Variants of a minibinder against a bacterial DUF433 domain-containing protein

Target sequence: MSAVTYAHIEPDEQGRPIVSGTRFKVRLIAQDHVAHGRDAEEIRRHHPGLTLGQIHSALAYYYDHKDEMDRDLEERHRRVDRLRAESASEESPGRRRLRERGLIP

Starting binder sequence: QSFDVEIIKNRLEYLDDLKKLIEKNKLNKKLLKELIEDYQEAVKDLLYSFDDLDIPVKGPDEFEKVYKELEANQ

Computed backbone of the complex, before any changes:
């Protein structure tokens, strides 16, 4: 297994790729590119704190890890959909469980 | 957006309920253990929710600050 390094990209505490010196995830750049068809210039316009060098490095990382990252993007979409469906209820599942146990009113 | 603010609000209310129950039930060892485990899991779940919503948070001590910033921008 070989290690490949990317300018402007480093792992966060959980091993996920972020733009160095920031908390901006490569996944966000990949999301813009994949879901919206944005090229690097369009991505920069929507994220003015990023440089083209950072964006191009993130896209290179994305394409080198495409199958894994596409899977992660899909899984994230499902989790967000679930979260937003939960908020349609006025009560979180955790609070419902506390109330059912008689621990809160 | 505003539904994301509501998700975070509901999760913070649950954390607050758990904190109060932990304080109230310090002498009930079995229940206390369950509540502490639920609190730890709820903190972890909220960190993941911020991450999924692409809202940067350094750690649990920033939850209220970030929520207030989101609320102010809706």
């Amino acid at each position: 297994m070989s290690a490949v390094t990317y300018a402007h990209i480093e792992p966060d505490e959980q091993g996920r790729p972020i733009v160095s010196g920031t908390r901006f995830k490569v996944r966000l750049i990949a999301q813009d590119h994949v879901a919206h068809g944005r090229d690097a210039e369009e991505i920069r316009r929507h994220h003015p704190g990023l440089t083209l060098g950072q964006i191009h490095s993130a896209l290179a990382y994305y394409y080198d890890h495409k199958d894994e990252m596409d899977r992660d993007l899909e899984e994230r979409h499902r989790r967000v959909d679930r979260l937003r469906a939960e908020s349609a209820s006025e009560e979180s599942p955790g609070r419902r469980r506390l109330r059912e146990r008689g621990l809160i009113p | 957006q505003s539904f994301d603010v509501e998700i975070i609000k509901n999760r913070l209310e649950y954390l607050d309920d758990l904190k109060k129950l932990i304080e109230k039930n310090k002498l009930n060892k079995k229940l206390l253990k369950e509540l502490i485990e639920d609190y730890q899991e709820a903190v972890k779940d909220l960190l993941y929710s911020f991450d999924d919503l692409d809202i940067p948070v350094k750690g649990p001590d920033e939850f209220e600050k970030v929520y207030k910033e989101l609320e102010a921008n809706q």

All structures and binding effects described here are predicted by computation rather than measured in a laboratory.

1. What happens with I to Y at position 7 and D to W at position 52? Binder I7 rests against target L83, R84 and S87, while D52 salt-bridges target R79 and makes a backbone hydrogen bond with R76. Prediction: The variant ranks lower than the start, with no reliable binding arrangement. Added bulk or lost charge could be responsible.

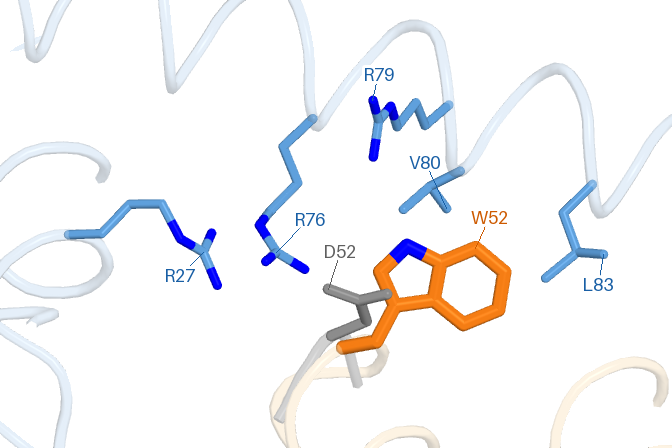
D to W at position 52 near target R76 and R79, with the old side chain gray, the new orange and target residues blue. The close-ups each come from a single predicted structure, whose polar contacts are dashed; a bond that most other predictions lack is treated as absent in the text.

2. How does D to E at position 51 fare? Binder D51 forms salt bridges with target R16 and K25, and backbone hydrogen bonds with K25 and R27. Prediction: The edit is expected to reduce affinity, and the binder's placement is uncertain. The charge is preserved, so side-chain geometry probably matters.

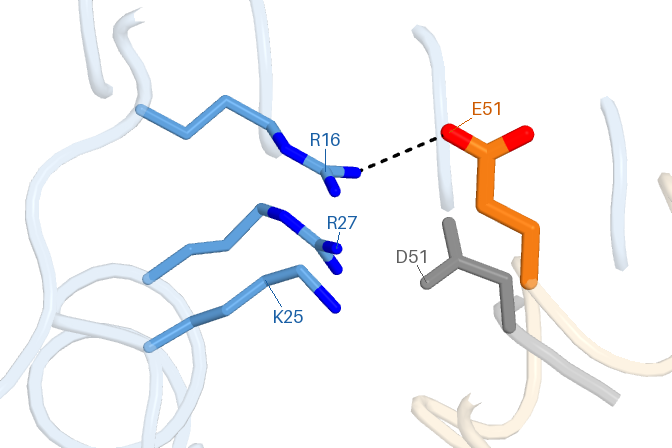
D to E at position 51, beside target R16, K25 and R27.

3. What does D to N at position 54 do? This binder loop residue pairs with target K25, R27 and R76 and touches L28. Prediction: It scores below the start, without a dependable pose. Asparagine is similar in size but neutral, suggesting that this basic cluster needs a negative partner.

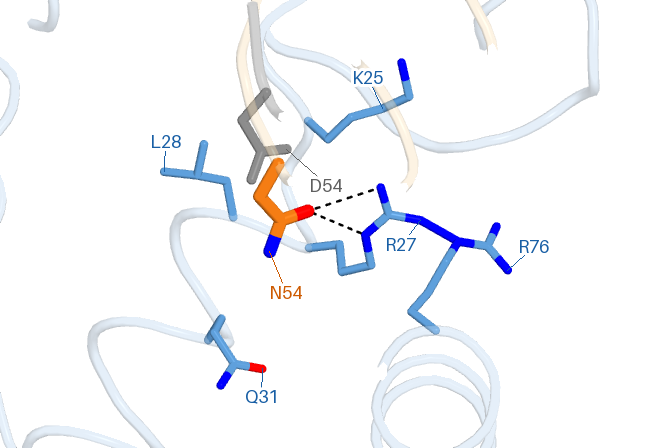
D to N at position 54, among target K25, R27, L28 and R76.

4. What about Y to F at position 14 with L to K at position 31? Binder Y14 lies against target G94, R95 and L98, and L31 meets target L103. Prediction: This is a far poorer predicted binder, and its contacts are unresolved. Removing the hydroxyl, placing a charge beside a target leucine, or both may be costly.

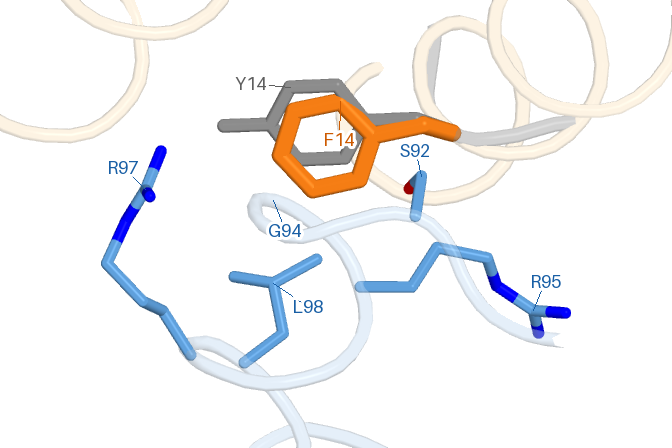
Y to F at position 14, overlaid on the earlier pose near target G94, R95 and L98.

5. How do F to Y at position 3 and D to S at position 51 compare with the start? Binder F3 grazes target R84 and S87, while D51 bridges target R16 and K25. Prediction: The pair ranks lower and cannot be placed reliably. Serine may be too small to replace the salt bridges with packing, though neither edit is isolated.

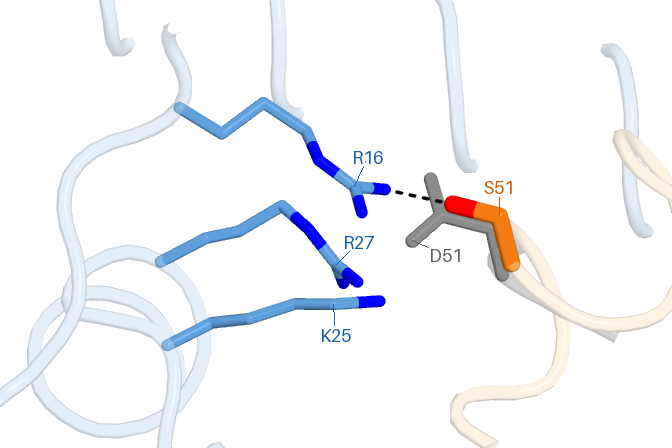
D to S at position 51, beside target R16, K25 and R27.

6. What follows from D to P at position 54, where the aspartate engages target K25, R27 and R76? Prediction: The variant scores far below the start, with no clear pose. Proline removes the charge, as asparagine does, and its ring may also distort the binder's loop.

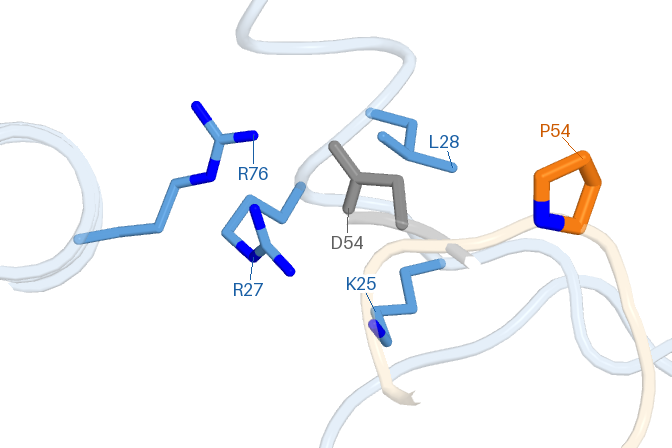
D to P at position 54, overlaid on the earlier pose near target K25, R27 and R76.

7. What is the effect of Y to L at position 14, whose ring covers target G94, R95 and L98? Prediction: The edit is predicted to be damaging, and the new contacts are uncertain. Leucine is hydrophobic but probably cannot match a broad, flat ring against this target helix.

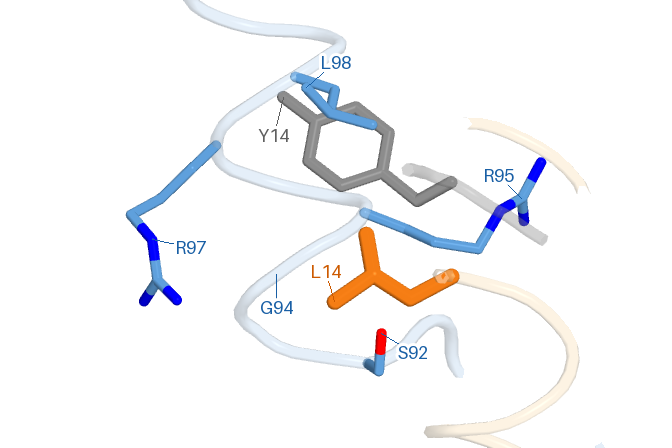
Y to L at position 14, facing target G94, R95 and L98.

8. Where does R to N at position 11 rank? Binder R11 forms a salt bridge with target E86. Prediction: It ranks lower, with no settled placement. Short, neutral asparagine presumably lacks both the reach and the charge for that pairing.

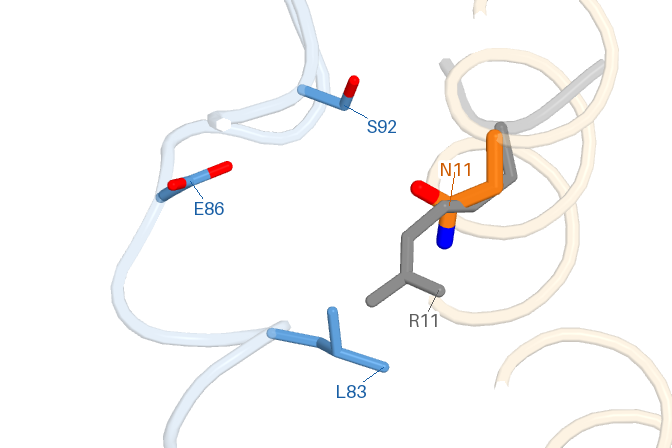
R to N at position 11, near target L83, E86 and S92.

9. What if R to M at position 11 accompanies Y to L at position 14? The original residues contact target E86 and the target's G94, R95 and L98 patch, respectively. Prediction: The combination is expected to reduce affinity greatly and yields no trustworthy pose. It fares worse than the leucine edit alone, again suggesting that the charge of binder R11 contributes.

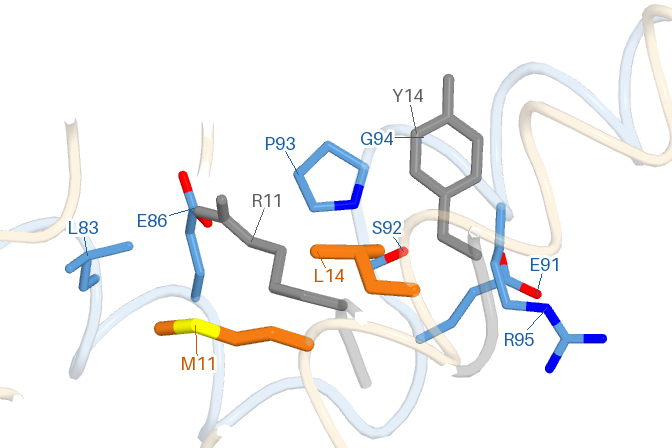
R to M at position 11 and Y to L at position 14, overlaid on the earlier pose near target E86, G94 and R95.

10. What comes of Y to Q at position 48, a site in the binder's second helix with no stable target contact? Prediction: The variant scores above the start and becomes the current lead. Binder Q48 lies against target R79, perhaps because a slimmer, flexible polar side chain fits more easily beside the arginine.

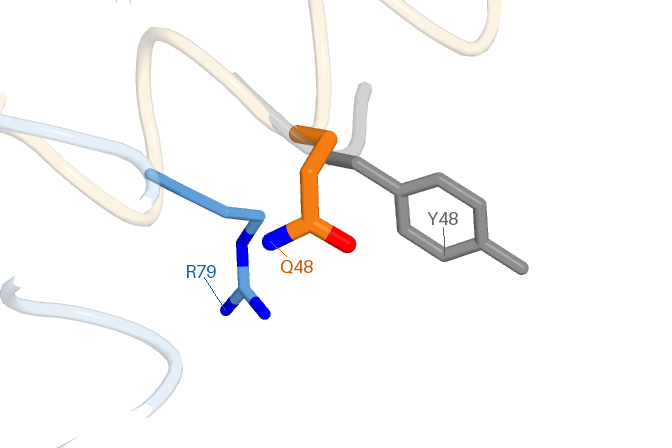
Y to Q at position 48, beside target R79.

11. How does S to I at position 49 compare with the current lead? Binder S49 only brushes target L83. Prediction: The edit is expected to enhance affinity and is carried forward. Binder I49 packs against that leucine, likely giving it a better hydrophobic partner than small, polar serine.

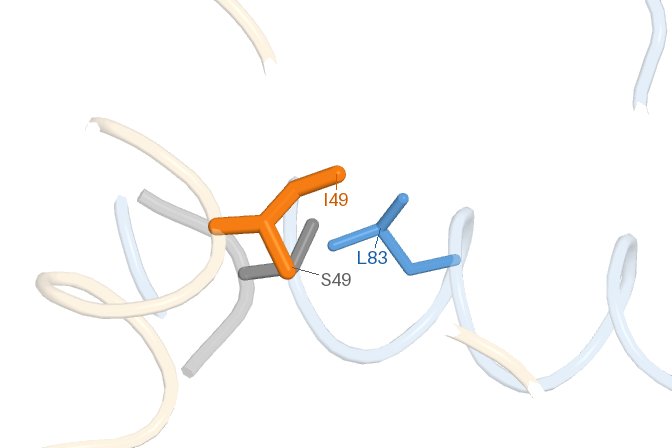
S to I at position 49, beside target L83.

12. What does N to H at position 10 change? Binder N10 skims target S87 and the loop from S89 to S92. Prediction: The ranking is about the same, so the edit is not kept. Histidine hydrogen-bonds to the backbone of target E90 and rests on E90, E91 and S92, but these contacts bring no evident benefit.

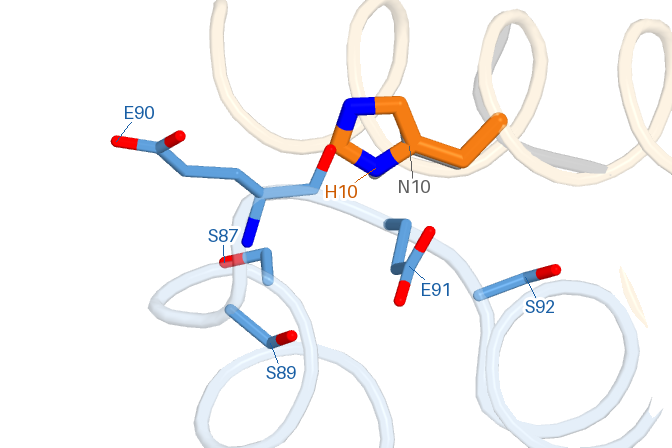
N to H at position 10, near target E90, E91 and S92.

13. What happens with L to V at position 12 and D to E at position 52? Binder L12 has no lasting target contact, while D52 pairs with target R79. Prediction: The variant scores below the current lead. Binder V12 stays off the interface, and E52 loses the bridge, only grazing target R76, V80 and L83. Contacts elsewhere come and go, with binder R11 losing target E86. The longer acid may fit poorly, although the valine could also contribute.

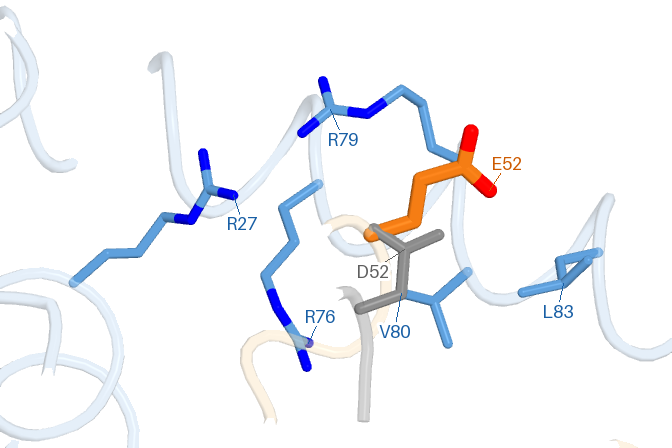
D to E at position 52, near target R76, R79, V80 and L83.

14. What about E to Q at position 13, where the glutamate salt-bridges target R95? Prediction: The edit is predicted to be tolerated, and the current lead stays. Glutamine still lies against target R95, so the charge seems dispensable, possibly because binder D17 also pairs with that arginine.

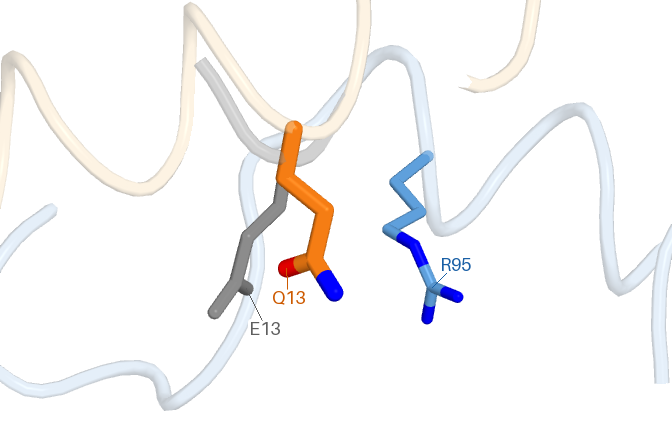
E to Q at position 13, beside target R95.

15. How do D to S at position 17 and L to M at position 18 fare? Binder D17 bridges target R95 and touches I104, while L18 meets target L98. Prediction: The result is a poorer predicted binder. Methionine keeps the contact with target L98, but serine merely brushes that residue, and both binder positions 13 and 17 lose their bridges to target R95. Leaving that arginine unpaired is a plausible cause.

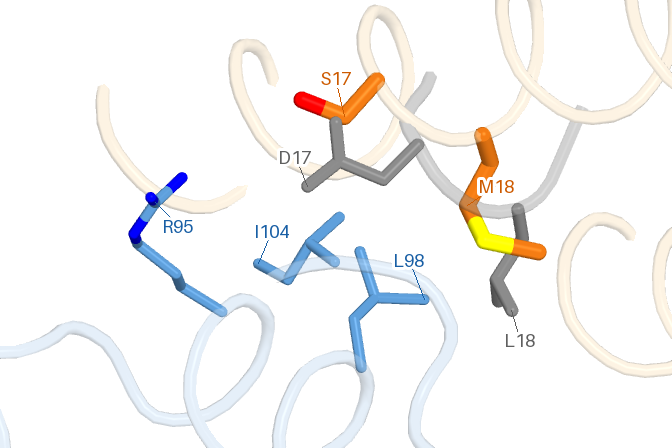
D to S at position 17 and L to M at position 18, near target R95, L98 and I104.

16. What results from I to P at position 7 with I to T at position 49? Both isoleucines touch target L83, and binder I7 also reaches target R84 and S87. Prediction: The variant ranks about level with the current lead and is not adopted. Both new residues still meet target L83. Binder D4 loses its bridge to target R84, but fresh contacts, including binder E6 with target A88 and binder L53 with target L83, may compensate.

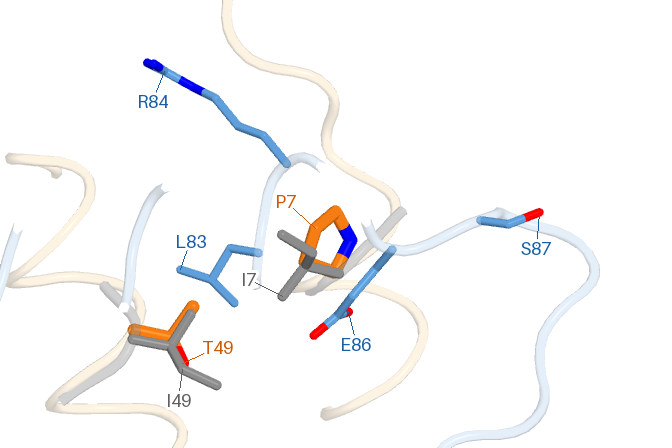
I to P at position 7 and I to T at position 49, near target L83, R84 and S87.

17. Where do D to R at position 4 and D to Y at position 51 place the design? Binder D4 pairs with target R84, and D51 with target R16 and K25. Prediction: Together they are predicted to be advantageous, and the variant becomes the current lead. Binder R4 has no stable partner, while Y51 lies along target R16 and K25, keeping the backbone hydrogen bond to K25. Binder F3 now settles against target L83 and R84. Packing may outweigh the lost salt bridges, but neither edit can be credited alone.

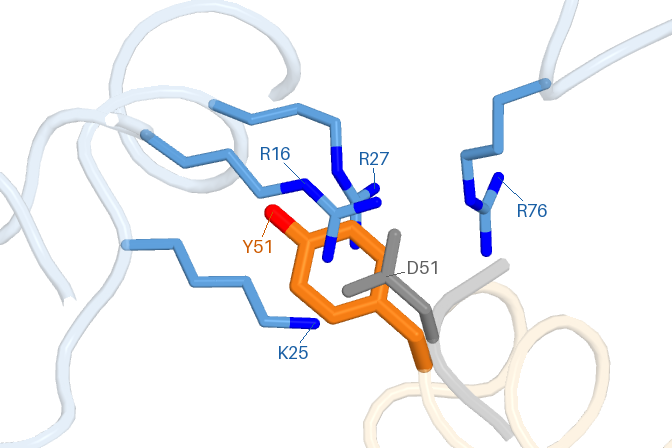
D to Y at position 51, near target R16, K25 and R27.

18. What if E to R at position 6 comes with Y to D at position 51? Binder E6 lightly touches target S87, and Y51 rests on target R16 and K25. Prediction: Expected affinity is essentially unchanged, and neither edit is kept. Binder R6 hydrogen-bonds to the backbone of target S87, and the aspartate regains both salt bridges. Charge pairing and ring packing may be comparable here, or the edits may offset each other.

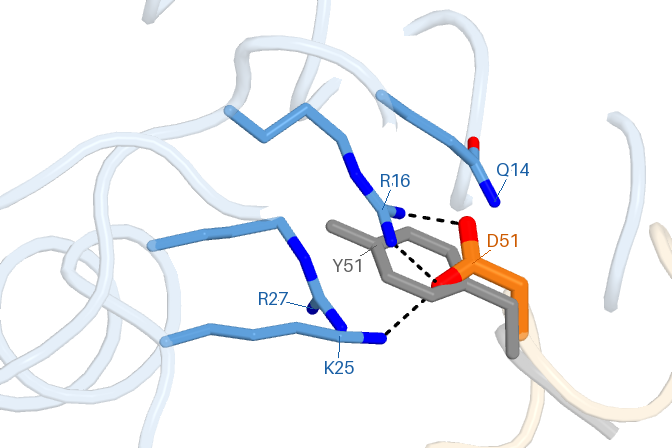
Y to D at position 51, near target Q14, R16, K25 and R27.

19. How does L to A at position 47 combine with Y to D at position 51? Binder L47 has no consistent target contact, while Y51 lies against target R16 and K25. Prediction: The variant ranks lower, although the aspartate again bridges both residues. Alanine also stays off the target, so the contacts do not explain the drop. The leucine may support the binder's own fold.

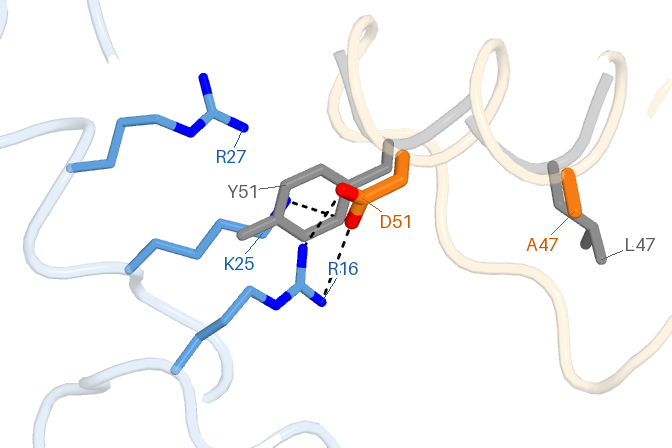
L to A at position 47 and Y to D at position 51, with target R16, K25 and R27.

The best design is variant 17, which ranks far higher than the start and has a confidently modelled interface. It carries D to R at position 4, Y to Q at position 48, S to I at position 49 and D to Y at position 51.

Final binder sequence: QSFRVEIIKNRLEYLDDLKKLIEKNKLNKKLLKELIEDYQEAVKDLLQIFYDLDIPVKGPDEFEKVYKELEANQ

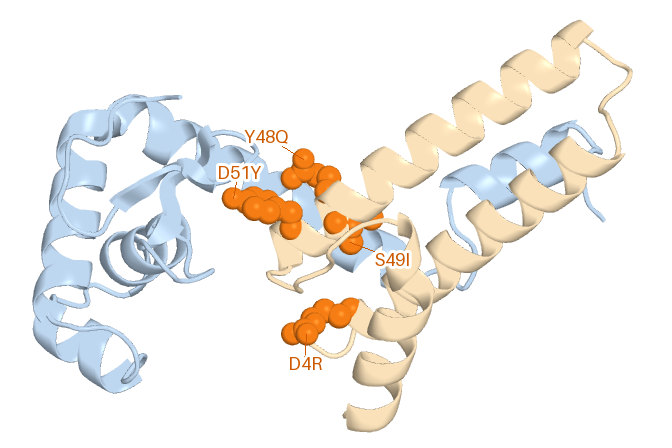
The final complex, with the target pale blue, the binder pale orange and side chains that differ from the start as orange spheres.

What does this target want from a binder? The predictions favor short acids facing its basic residues: binder D54 against target K25, R27 and R76, binder D52 against target R79, and binder D17 against target R95. Binder R11 supplies a positive partner for target E86. Position 51 appears to accept tyrosine packing or aspartate charge pairing, and glutamine is preferred to tyrosine at position 48.

Hydrophobic contacts complete the modelled interface. Binder F3, I7 and I49 gather around target L83, while binder Y14, L18, L21 and L31 cover target L98 and L103. The predictions argue against asparagine or proline at position 54, glutamate at 51, leucine at 14 and removing the charge at 11. Paired edits suggest, less firmly, avoiding larger residues at position 52 and smaller ones at 17 or 47.